The surface the binder covers is built from helices and adjoining loops of a carboxymuconolactone decarboxylase family protein from Pseudomonadota. It mixes nonpolar side chains with charged ones. The binder is an antibody Fv. Every structure and binding effect described here is computed, and none is measured.

Target: MDKSDLVSSSPTLDDVRSVSSVLELYTTSPLLGGLWKRPQLSPRDRSRVTVCALVATGQVAQITHRLNRAMDNGLTKVQVSEAMTQLAFYAGWPKVFSALPTVKDVLEKRAS

Starting binder: VH: EVKLEESGGGLVQPGGSMKLSCVASGFTDNDAIQNWVRQSPEKGLEWVAEISYEWGIIGTHYAESVKGRFTISRDDSKSSVYLQMNNLRPEDTGIYYCTRELESRKHYWGQGTLVTVSA VL: DIVLTQSPASLAVSLGQRATISCRASESVNYYGTDYFNWFQQKPGQPPKLLIYSASYLQSGVPARFSGSGSGTDFSLNIHPMEEDDIAMYFCQQDKSSVKTFGGGTKLEIK

Folding the sequences together gives this model.
């Protein structure tokens, strides 16, 4: 599998580049795994963004894995709780409520 | 108590085939970047292959010297990564390490398995 | 492939002094503010261990006497003060492209 296997080109590559050179890189490049290597965000902060995006877009099936990874990367139970509260006001209560059983299950199975 | 353990190395004639295995223990199941890296006195460290999983796509990448001959694969039910090596050449001789790069930036390396390609 | 040229191939340094290892890339490993460039240490009989990532960031558990500097194509690893535990092979590595590459290595010894 090479760089071309990772690209979806509904918009043009020029369109992608005009918005974000980093996004264009991941659209055309095998550096997809390199996102987590970028030091501008800590693993914890990058994990927080990822979990919040999954909740906000309703991708509940992916939350167990990513939330566990986020907590391994230093996101605390209190911070998860605060993130859910924050999202209810900005992403909508239905999205957060759909995620709550999954979030609850992860939190109950972890010591911290 | 995190561990990566390679196996499957040995002596093989040029043109032959060999499959290396890497078993991970003590890791939570995650989509770390997983690699094979080889080392020889002549070439030093040489990255061989990578396998990763991102949003529904298994990504694989290979060093030019092994493209078309080597295939990296994974079996998550066995916590294992494999390297199928075909049409082996003397230049492929070396110690083969499996590695895992975590999102937390922790890097793990196995102890290596020796592959010798000689007539 | 991005070729990494490491120098010197061998270096002997007195205890307590500064060791400096250089690595030059055939093309820039910087992409949008990040240098995809790492330093590894390999002690005899052991696999390599990551010391420095993104050119200058110290890996967890690595002593502060190690530091990395440089950007783009020219990079350096510094060890000060030199200690006996630092006797090892050192490798630079880039991971910007689809093909990762390593430098040829530097053997570091006590003078």

Binder residues carry the prefix HC (heavy chain) or LC (light chain), and unprefixed residues belong to the target. Numbering runs sequentially along each chain, without an antibody numbering scheme.

At the outset, HC E103 in CDR-H3 forms salt bridges with R66 and R69, HC E101 and LC D95 pair with K37, and CDR-L1 hydrogen-bonds to R38 and Q40. Each design is compared with the baseline, the best binder up to that point.

We begin with HC G59L in CDR-H2, which is predicted to be beneficial for binding. Glycine makes no lasting contact, whereas leucine rests against L13, a natural nonpolar pairing. The pose also shifts: the heavy chain gains contacts with H65, R69 and D72, while HC E101 releases K37 and CDR-L1 leaves S21 and L25. The benefit may come from this repositioning as well as from the leucine contact. This design becomes the baseline.

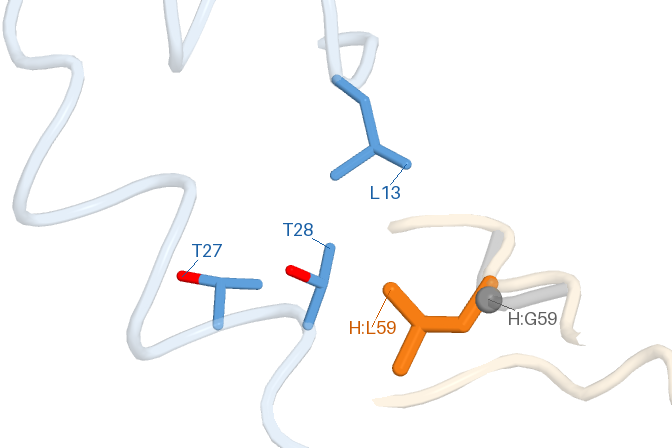
HC G59L near target L13, T27 and T28, with the old binder laid onto the new pose; the old side chain is gray, the new one orange and the target blue. Only one of the repeated predictions is pictured each time, with dashes for its possible hydrogen bonds; some don't hold up in repeat predictions, and the text doesn't count them.

Given HC L59P and LC S54G, the next design is expected to fall short of the baseline. Proline meets T28 instead of L13, and glycine in CDR-L2 gives up serine's faint contact with K37 and P39. HC E101 regains K37, but HC E54 loses its salt bridge to R69. Proline's short, rigid ring may suit this spot poorly, though either change could be responsible.

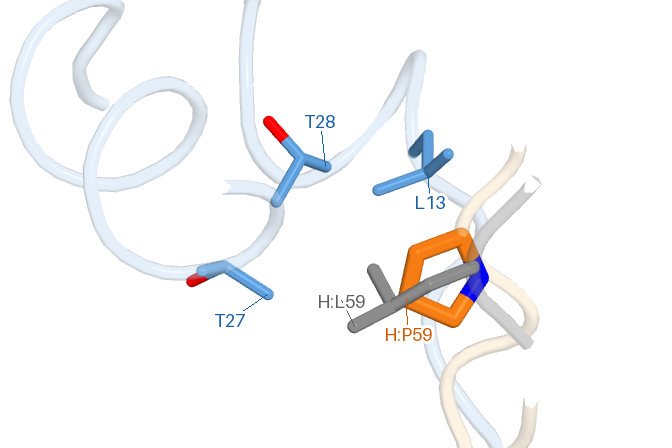
HC L59P with target L13, T27 and T28.

In silico, HC I57Y with LC S98F should lower affinity. Isoleucine in CDR-H2 lies against P11, T12 and L13, but tyrosine finds no stable partner, and phenylalanine in CDR-L3 loses serine's light touch on P30. HC L59 also leaves L13, and HC D31 replaces HC E54 in pairing with R69. Losing the packing around L13 is a plausible cause.

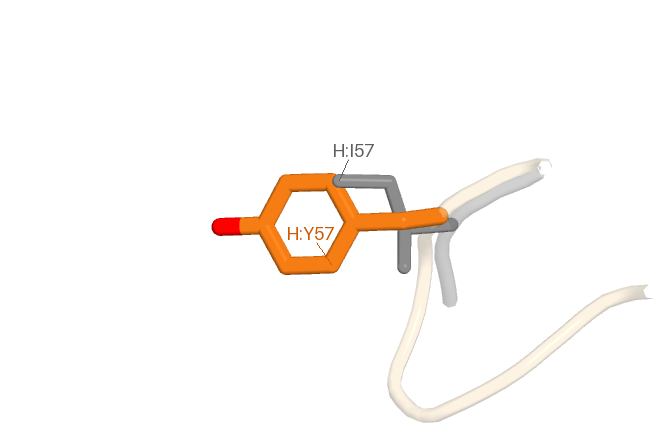
HC I57Y, with the old binder laid onto the new pose and no target residue near enough to draw.

The binder with HC D31E and HC I57Y should bind less avidly than the baseline. Here tyrosine does fit, keeping isoleucine's partners, reaching S10 and T27, and hydrogen-bonding to the P11 backbone. The longer glutamate in CDR-H1 trades a backbone hydrogen bond to R69 for a salt bridge. However, HC T28 loses D72, HC Y53 loses H65 and HC E54 loses R66. Local gains can apparently be outweighed by losses elsewhere.

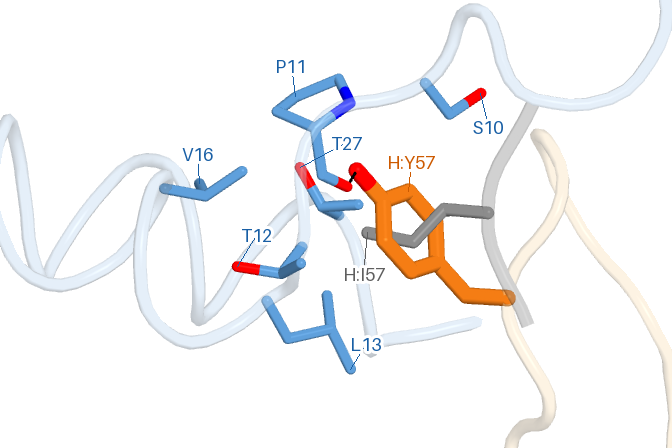
HC I57Y with target S10, P11, T12, L13, V16 and T27.

Swap in HC D31E and HC R105G, and the model gives a weaker binder. Glutamate stays beside H65 but lacks aspartate's hydrogen bond to it. Glycine in CDR-H3 removes the long arginine side chain that hydrogen-bonds to the R38 backbone. Either loss could matter. None of these paired changes is carried forward.

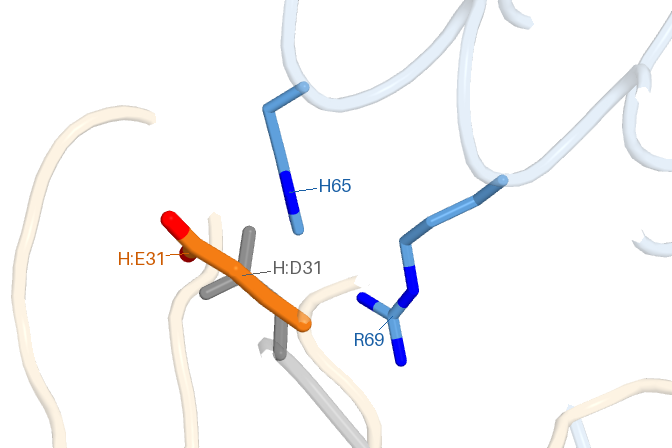
HC D31E with target H65 and R69.

Made alone, HC I57L leaves predicted binding about as it is. Leucine keeps P11 and T12 and exchanges L13 for V16. This patch seems to accept either aliphatic shape, and the baseline retains isoleucine.

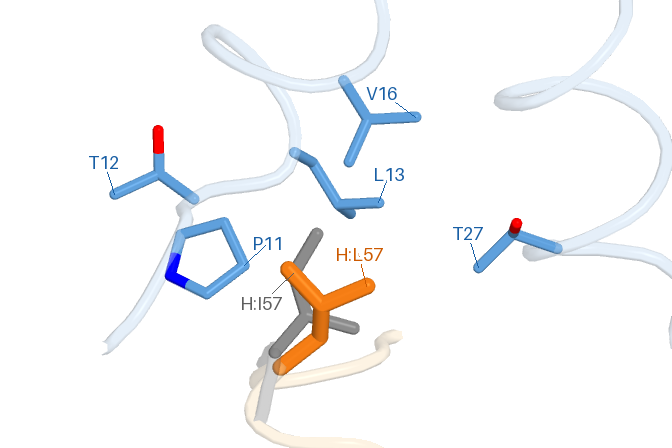
HC I57L with target P11, T12, L13, V16 and T27.

For binding, LC D95F in CDR-L3 is computed to be detrimental. Phenylalanine still lies along K37 but cannot form aspartate's salt bridge, and LC Y36 loses its contact with that lysine. HC E101 picks up a salt bridge to K37, evidently without making up the difference. This single change suggests that a small acid suits the site better than an aromatic ring.

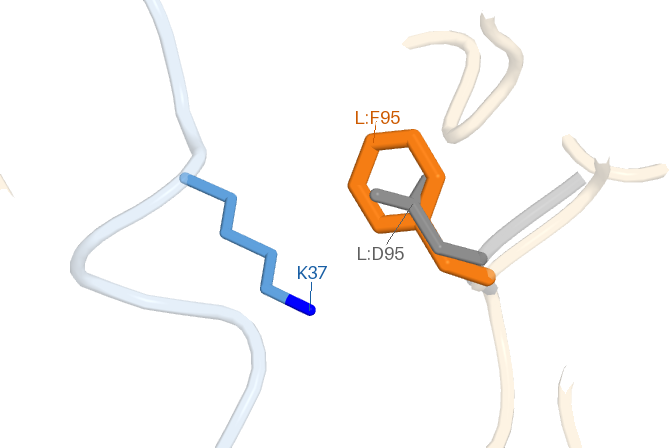
LC D95F with target K37.

With LC K96L, the neighboring position, the design is expected to roughly equal the baseline. Lysine presses against L31, while leucine only grazes it. LC S97 gains L31 and LC T34 gains P39, but HC L59 slips off L13. These shifts may cancel, and the change is not kept.

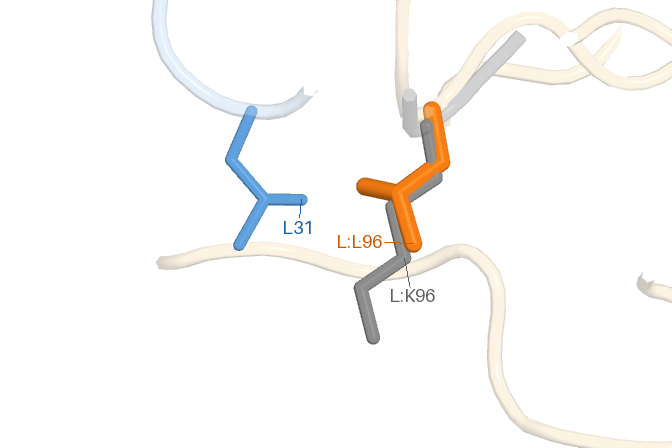
LC K96L with target L31.

In the model, HC L102D with LC S98G should reduce affinity. Leucine in CDR-H3 has no firm contact, and aspartate only brushes R69. Glycine, like serine, just skims P30. Elsewhere HC E101 gains K37, but HC D31 and HC E54 lose bonds to R69, and HC E103 loses one to N73. The added acid may disturb the existing polar network, although glycine's effect cannot be separated out.

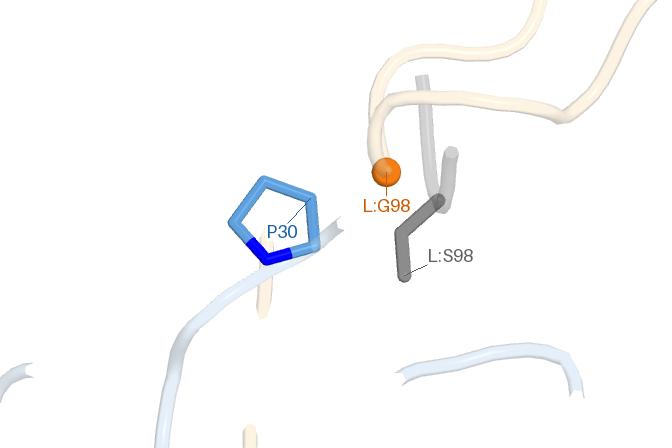
LC S98G with target P30.

The binder carrying LC Y31F and LC S97D is predicted to bind more avidly than the baseline. Phenylalanine in CDR-L1 keeps the backbone hydrogen bond to R38 but drops tyrosine's contact with L31. Aspartate in CDR-L3 sits against P30, as serine does. The contacts do not explain the gain. Both changes enter the baseline.

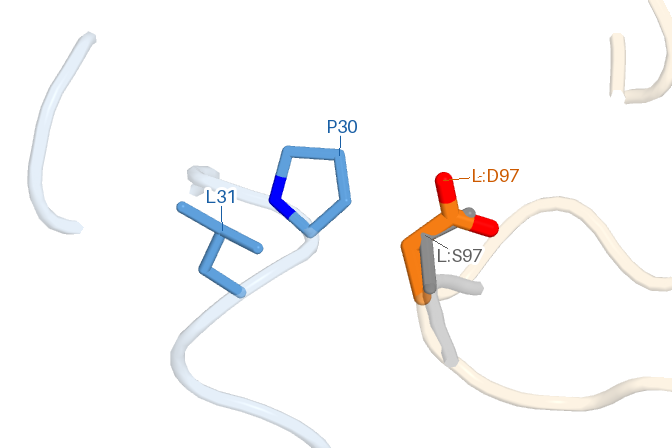
LC S97D with target P30 and L31.

Swap in LC Y57D, in CDR-L2, and predicted binding ends up much like the baseline's. Tyrosine leans on P39, whereas aspartate has no steady partner. Aromatic rings often pack well with proline, but this contact appears dispensable. Tyrosine stays.

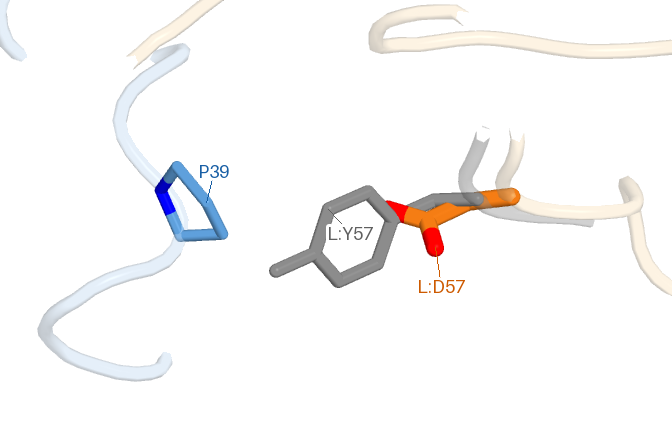
LC Y57D with target P39.

HC D29P in CDR-H1 leaves computed binding essentially unchanged. Aspartate sits close to the like charge of D72. Proline removes that pairing without making a contact of its own, and HC I57 gains V16. Any repulsion is probably mild or offset by proline's constraint on the loop, and the baseline stands.

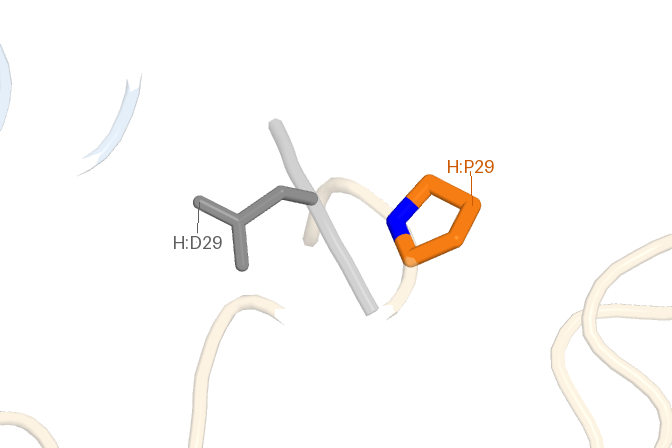
HC D29P, with the old binder laid onto the new pose and no target residue within drawing range.

Combining HC D31E with the reversion LC F31Y is predicted to harm binding. Glutamate lies against R69 but loses aspartate's hydrogen bonds to H65 and R69. Tyrosine recovers L31 and HC N30 gains R69 and D72, while LC S98 leaves P30. Every design containing HC D31E ranks below its baseline, which hints that the shorter acid fits better, but that change is never tested alone. Neither change is retained.

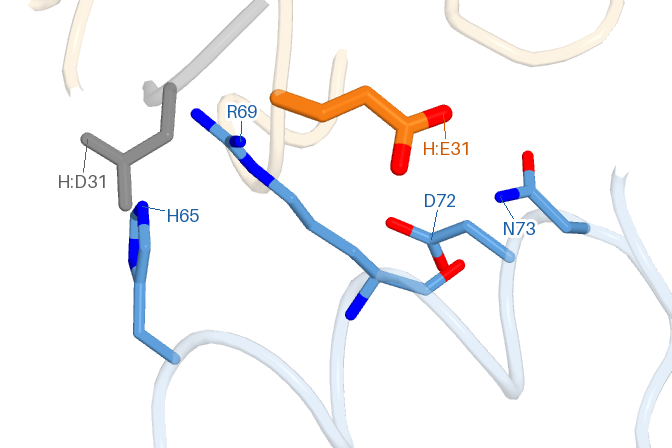
HC D31E with target H65, R69, D72 and N73.

Given HC A32H, LC Y32H and LC G33T, the design is expected to surpass the baseline. Alanine in CDR-H1 scarcely reaches R69, whereas histidine, both a donor and an acceptor, lies against it and hydrogen-bonds to R69 and D72. In CDR-L1, histidine preserves the backbone bond to R38, and threonine turns glycine's marginal contact with Q40 into a hydrogen bond. HC Y53 gains a backbone bond to H65, while HC T28 loses D72, and HC D31 and HC E103 lose bonds to R69. The new hydrogen bonds plausibly outweigh these losses, though no single change can be credited. All three are kept.

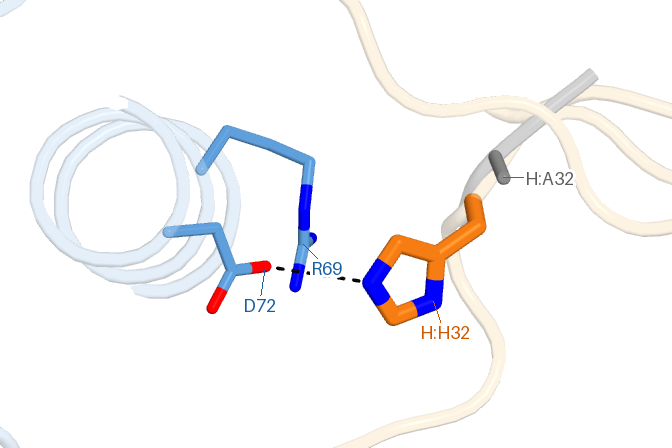
HC A32H with target R69 and D72.

This design is the best overall, carrying HC A32H and G59L with LC Y31F, Y32H, G33T and S97D. It is predicted to bind far better than the starting binder, with moderate confidence in the modelled interface.

Final binder: VH: EVKLEESGGGLVQPGGSMKLSCVASGFTDNDHIQNWVRQSPEKGLEWVAEISYEWGIILTHYAESVKGRFTISRDDSKSSVYLQMNNLRPEDTGIYYCTRELESRKHYWGQGTLVTVSA VL: DIVLTQSPASLAVSLGQRATISCRASESVNFHTTDYFNWFQQKPGQPPKLLIYSASYLQSGVPARFSGSGSGTDFSLNIHPMEEDDIAMYFCQQDKDSVKTFGGGTKLEIK

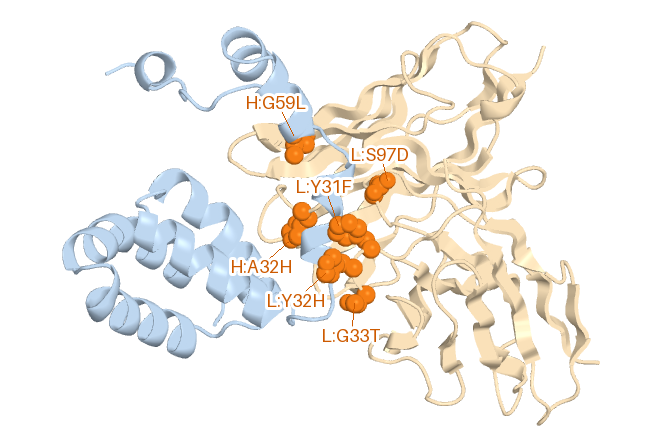
The final complex, with the target pale blue, the binder pale orange and side chains that differ from the start as orange spheres.

What, then, does this target want? At the patch from P11 to L13, the predictions favor aliphatic side chains: leucine at HC 59 and isoleucine or leucine at HC 57. Around H65, R66, R69 and D72, they favor a polar network, with aspartate at HC 31, histidine at HC 32, and glutamates at HC 54 and HC 103 to meet R66. From K37 to Q40, the best model uses aspartates at LC 95 and LC 97, arginine at HC 105, and hydrogen bonds from the CDR-L1 backbone, LC T33, LC T34 and LC Y36. Serine at LC 98 holds P30.

The predictions argue most directly against phenylalanine at LC 95. More tentatively, because these changes come only in pairs, they disfavor glutamate at HC 31, tyrosine at HC 57, proline at HC 59, aspartate at HC 102, glycine at HC 105 or LC 54, and glycine or phenylalanine at LC 98. HC 29, LC 57 and LC 96 appear to tolerate the replacements tried.